# Reading a minibinder's interface with an SRPBCC protein

A phenylalanine lies at the heart of this site, its aromatic ring carried on a helix amid nonpolar side chains, with loops and arginines around the margins. The target is an SRPBCC family protein from Solirubrobacterales, possibly a single domain of it, and the binder is a helical miniprotein of 70 residues.

Target sequence: MRLAVTGRLARRRDEVFAYISDLRTLPEWSSAVRSVTPRTPARPTAGARYVMRRDLPSGPATNELELVAIVPSSALTLRTVDGPTPFTYHYTLDDADDGGTVLALDAEVELGRAAALTGPLAAGFVRRGLEANFATLAGVLDVR

Starting binder: DLDEIFEKAEKEMPEEDKEDFRALKDIVKKAYKKSGKKNSPKAKEEKKALKEVFKFILWNYLNSIRKRKQ

In silico complex, binder last:
């Protein structure tokens, strides 16, 4: 399943990038993420690995994440290397005409045959969740 | 259980999402029941996969709207 979500944020592009490229912030704005812990020392670089812990209805789940690509203030790509419900998220950042940021997500989520059975209704709920994540991110960034 | 997750999700979601959710719930329940009538290893795997994917979709959605409200 492949989805595109776009949101407008009231912060400068370099400020938004600094926040979201620190993957340890994911629990503050993204889905059911409990924690993201670096496997390697602190700096977000291409190839960096993280352990992501999630609270799922079936119990705790763990994924290993890789920061596949990072372009300062412009783009980052992260993907699951291991664990349930694989995904690849491509974020891009552009300047908005009001001094803020346009954040775009191109998400690939591997839901298998079950997603095909439910069609656009399942995709619609995935989209709603990703859009709500952007709304949460906007709120976090607006509060100092 | 799957029914418990559906009931909780519908209770928490905004009214505008409930009609689409009920349609999705019906599709998933029918697919789940159809898979449950078979006792092959393939059928059991398919039933588990359907349950896990749907839990993921709903849980991520619910978690996202709960965070937004805070």
């Amino acid at each position: 399943m492949r989805l595109a979500v776009t949101g407008r944020l009231a912060r400068r592009r370099d400020e938004v990038f600094a926040y979201i490229s620190d993957l340890r912030t994911l629990p503050e704005w993204s889905s059911a993420v409990r924690s993201v812990t670096p496997r390697t020392p602190a700096r977000p670089t291409a190839g960096a690995r993280y352990v992501m812990r999630r609270d799922l209805p079936s119990g705790p789940a763990t994924n290993e994440l890789e920061l596949v690509a990072i372009v300062p203030s412009s783009a980052l790509t992260l993907r699951t290397v291991d664990g349930p419900t694989p995904f690849t998220y491509h974020y891009t950042l552009d300047d908005a005409d009001d001094g803020g940021t346009v954040l775009a997500l191109d998400a690939e989520v591997e839901l298998g045959r079950a997603a095909a059975l439910t069609g656009p209704l399942a995709a619609g709920f995935v989209r709603r969740g990703l859009e709500a994540n952007f709304a949460t991110l906007a709120g976090v960034l607006d509060v100092r | 259980d799957l029914d418990e997750i559906f009931e909780k999700a519908e209770k928490e979601m905004p009214e505008e999402d409930k009609e689409d959710f009920r349609a999705l719930k019906d599709i998933v329940k029918k697919a789940y029941k159809k898979s449950g009538k078979k006792n092959s290893p393939k059928a059991k795997e398919e039933k588990k996969a359907l349950k896990e994917v749907f839990k993921f979709i709903l849980w991520n959605y619910l978690n996202s709207i709960r965070k937004r409200k805070q």

All structures and binding effects here come from computation rather than experiment. Each design is built on, and compared with, the reference, meaning the best design so far.

## Along the binder's third helix

What happens when the binder takes Y61W and S64N together? The design ranks far lower. In the starting reference, Y61 rests against the target's F125 and R128, while S64 hydrogen-bonds to its N133 and the backbone of G129. Both replacements are larger and might crowd this surface, but no reliable bound structure emerges to test that idea.

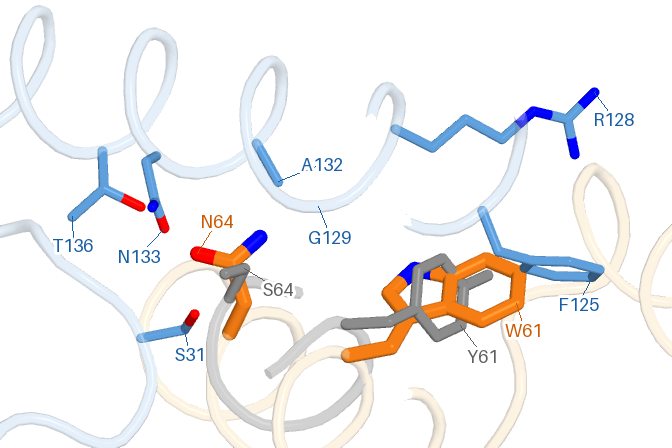
Binder substitutions Y61W and S64N near target F125, R128, G129 and N133, with old side chains in gray, new ones in orange and target residues in blue. These views use one predicted model apiece and draw its polar contacts as dashes; the text counts only contacts that most of the models share.

How does V53E fare? It brings a large predicted gain and becomes the reference. The valine offered only nonpolar contact with the target's L111 and A114. The glutamate still meets L111, but adds a salt bridge to R113 and hydrogen bonds to the backbone of G112, R113 and A114. Backbone NH groups at the start of a helix often lack partners, so the carboxylate probably caps this target helix.

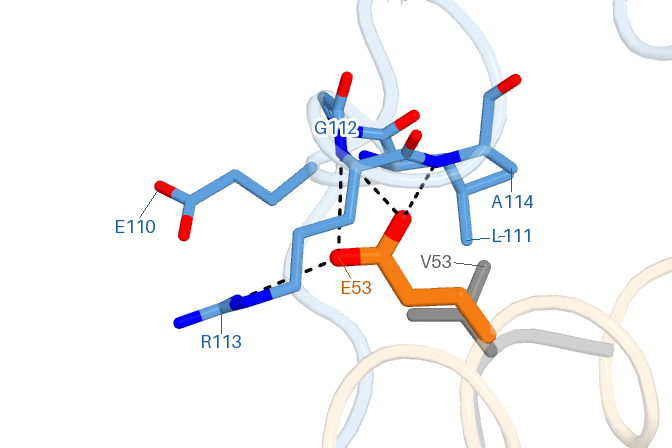
V53E beside target L111, G112, R113 and A114.

What about I57L with W59V? The pair is predicted to be deleterious. The binder's L57 keeps the isoleucine's contacts with target L111 and V126 and adds A122. W59, however, lay against target L56 and P57 and hydrogen-bonded to the backbone of D55, whereas valine hardly reaches the surface. Losing the indole is the likelier cause, although the binder's E46 also loses its salt bridge to target R113.

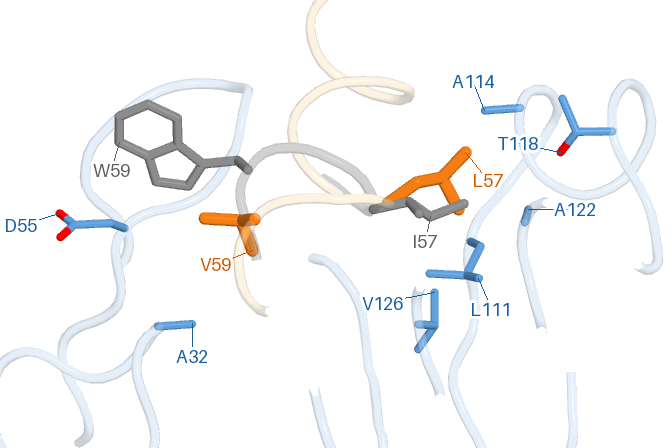
I57L and W59V with target D55, L111, A122 and V126.

Does combining M13L and N60E help? The result is a predicted loss. L13, in a binder loop, settles against target F125, which methionine only grazed. E60 hydrogen-bonds to target S31 and N133, where asparagine made little contact. The extra contacts do not explain the outcome, though partly burying a charge could cost more than those bonds repay.

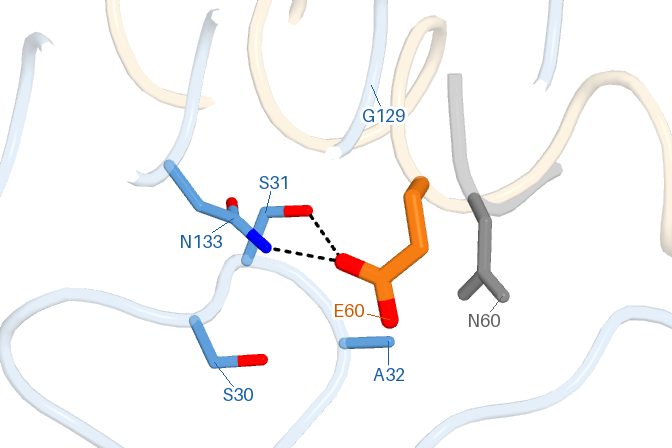
N60E among target S31, G129 and N133.

## The nonpolar patch and its rim

How do D20E and Y61M compare with the reference? Together they rank much lower. E20 preserves the aspartate's contacts, including the salt bridge to target R128. M61 still touches target F125 but gives up the tyrosine's contact with R128, and the binder's D17, F21 and L24 each lose some packing. This suggests that the tyrosine ring helps organize the patch, although neither substitution is tested alone.

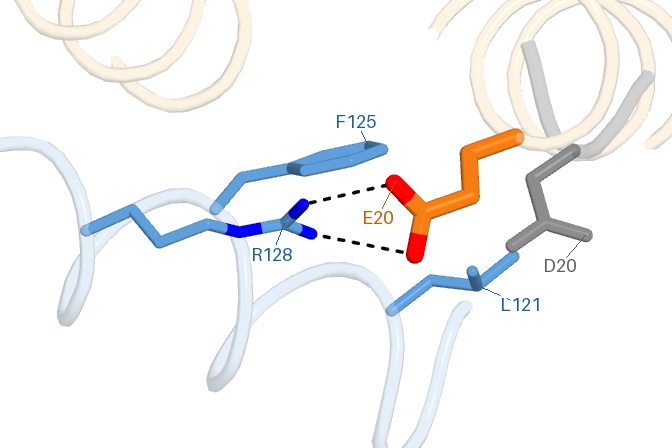
D20E near target L121, F125 and R128, with the old binder laid onto the new pose.

What comes of L24M plus F56Y? This design ranks higher, and both substitutions enter the reference. On the binder's second helix, M24 keeps the leucine's contacts with target T118, L121 and F125 and also reaches A122. The binder's Y56 retains the ring's packing against target L56, T85 and L111, while its hydroxyl allows a hydrogen bond to R54. Each adds something without sacrificing an old contact, so either could be responsible.

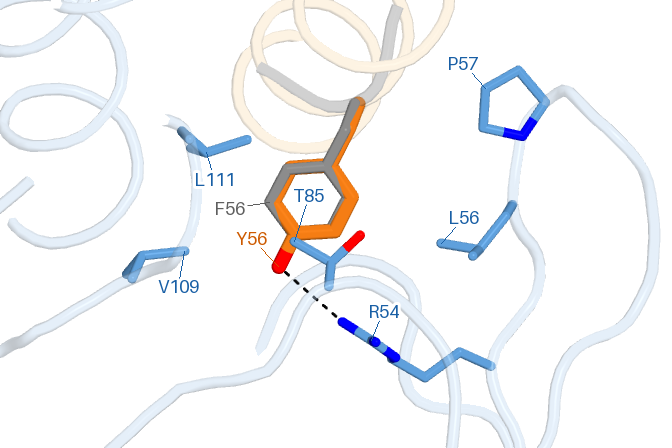
F56Y with target R54, L56, T85 and L111.

Do I5V and F54Y make a difference? They are predicted to be neutral, and the reference stands. Shortening residue 5, on the binder's first helix, removes its contact with target P57. Y54 packs on target A114, L117 and T118 as phenylalanine did, adding hydrogen bonds to T118 and the A114 backbone. The two effects could be small, or could cancel.

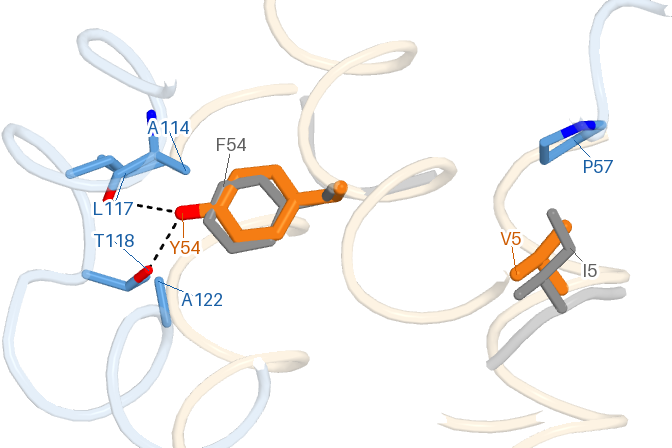
I5V and F54Y with target P57, A114, L117 and T118.

What do E53D and R68A do? The ranking hardly moves. D53 loses the salt bridge to target R113 but still hydrogen-bonds to the backbone of R113 and A114, suggesting that capping matters more than charge pairing. Near the binder's C-terminus, A68 lets go of target A135 but keeps the A132 contact and a backbone hydrogen bond to T136, which needs no long side chain.

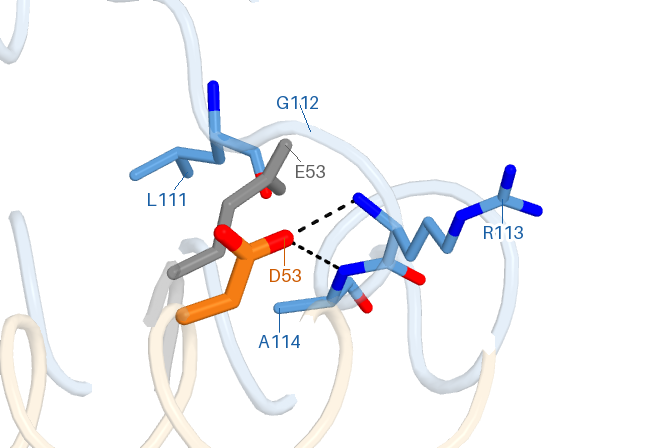
E53D beside target G112, R113 and A114.

Does A23K change anything? There is no clear predicted gain or loss. Alanine and lysine both merely brush the target's L121, so this position on the binder's second helix appears peripheral.

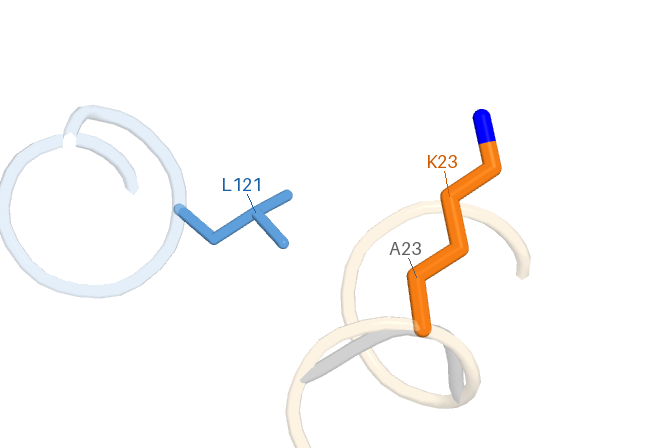
A23K near target L121.

And S64A on its own? It ranks about level with the reference. The binder's serine hydrogen-bonded to target S31, N133 and the G129 backbone, while alanine keeps only the packing on G129. A hydroxyl must give up water to make such bonds, so their net worth may be low, and small size may count for more.

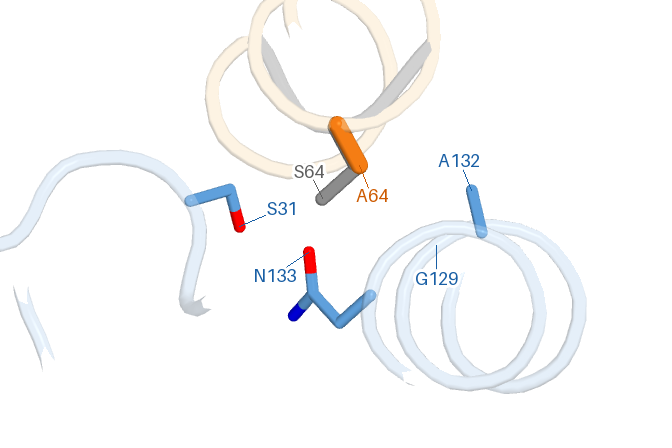
S64A with target S31, G129 and N133.

How does F54Y behave by itself? It is predicted to be neutral. The binder's tyrosine again keeps the ring's packing and hydrogen-bonds to target T118 and the A114 backbone, without a clear benefit. By inference, I5V also had little effect in the earlier pair.

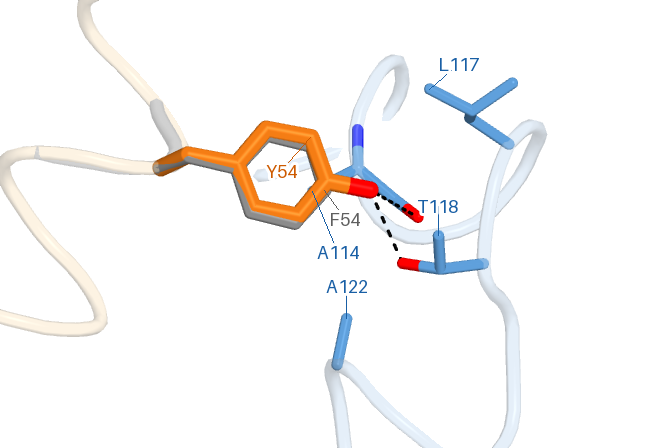
F54Y against target A114, L117 and T118.

What if F54L and Y56R go in together? The design ranks about the same. The binder's L54 holds on to target A114 but loses L117 and T118. Its R56 stays on target T85, trading the other packing and the R54 hydrogen bond for a bond to the E110 backbone. The contacts do not readily explain this tolerance, but neither ring seems indispensable.

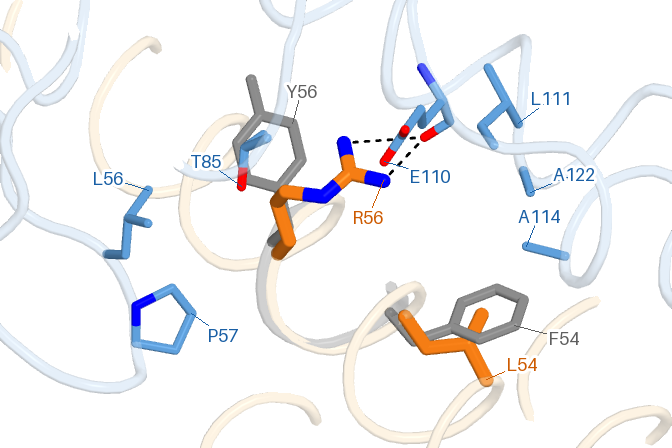
F54L and Y56R with target T85, E110, L111 and A114.

Where does E53I with Y61P land? It gives a large predicted loss. Isoleucine cannot replace the glutamate's bonds to the target backbone around R113. Proline removes the ring that met target F125 and R128, and tends to disrupt helices. Either could be damaging, and the bound structure is too uncertain to separate them.

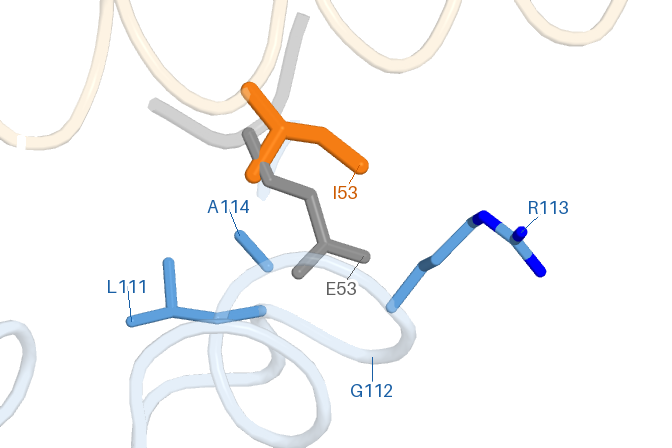
E53I near target G112, R113 and A114.

## The target's loops and the edges of the site

What is the effect of I5L and N60M? The pair is predicted to be beneficial and is carried into the reference. L5 has no lasting target contact, where isoleucine touched P57. N60 hydrogen-bonded to target S31; M60 bonds to it through the binder's backbone and lays its side chain against S31 and A32. That flexible, uncharged packing is a plausible source of the gain, though I5L may contribute within the binder's own fold.

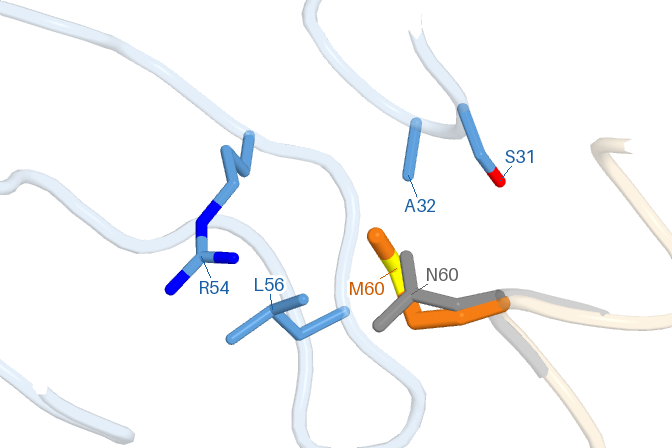
N60M beside target S31 and A32.

How about L50I and N63R? They leave the ranking essentially unchanged. The binder's I50 keeps the leucine's contact with target R113 but loses L117. R63, like the asparagine, only skims target S31 and A32, and now D55 too, without forming a salt bridge. Both positions seem to allow some variation.

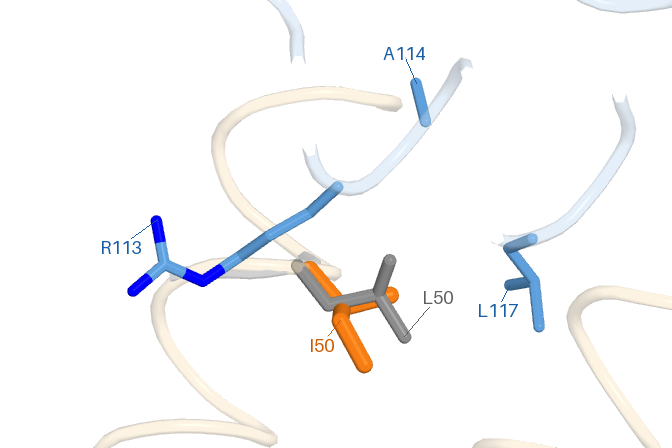
L50I with target R113, A114 and L117.

What follows from D17E with M60Y? The predicted loss is large. E17 keeps its salt bridge to target R128 but loses the aspartate's packing on F125. Y60 gives up target A32 and the backbone bond to S31, reaching instead toward G129, L130 and N133. A rigid ring may fit here less well than methionine, but the lengthened acid could share the blame.

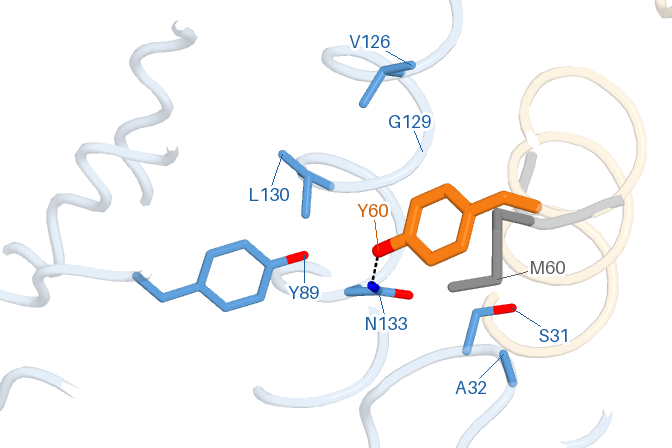
M60Y among target S31, G129, L130 and N133.

Is K67R an even exchange? It ranks lower, despite keeping the charge. The binder's lysine hydrogen-bonded to the backbone of target P27 and packed against W29 and T136. Arginine adds a bond to the S30 backbone but shifts its packing to E28, and the binder's S64 and R68 lose backbone hydrogen bonds to target S31 and T136. The broader guanidinium group probably unsettles this end of the helix.

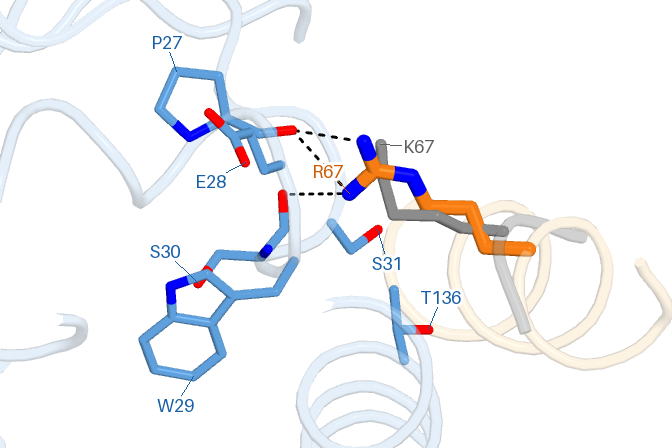
K67R with target P27, E28, W29, S30 and T136.

## What the target asks of a binder

The best design carries I5L, L24M, V53E, F56Y and N60M. It ranks far higher than the start, and its interface is predicted with confidence.

Final binder: DLDELFEKAEKEMPEEDKEDFRAMKDIVKKAYKKSGKKNSPKAKEEKKALKEEFKYILWMYLNSIRKRKQ

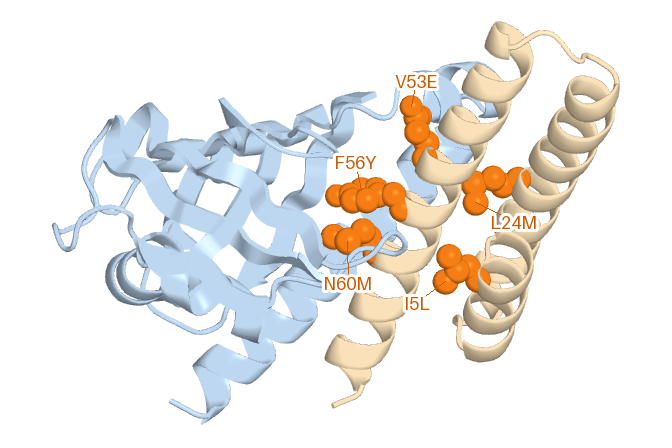
The final complex, with the target in pale blue, the binder in pale orange and side chains that differ from the start as orange spheres.

The predictions most clearly favor an acid at binder position 53, facing the target backbone from G112 to A114. Glutamate gives a large gain on its own, and aspartate appears to serve too.

Around target F125, they favor nonpolar packing from the binder's F21, M24 and Y61, with D17 and D20 pairing with target R128. Every design that replaces Y61 ranks far lower, though each carries another substitution as well. Along the target's loops, they favor the binder's W59, a flexible methionine at 60 and lysine at 67. Tyrosine at 56 belongs to a favorable pair, but that position and 54 tolerate alternatives, while 64 accepts either serine or alanine.

The predictions argue against arginine at binder position 67 and, less certainly because the substitutions come in pairs, against shrinking W59, enlarging S64, lengthening D17 or D20, or placing glutamate or tyrosine at 60. Additional hydrogen bonds alone do not reliably improve predicted binding to this target.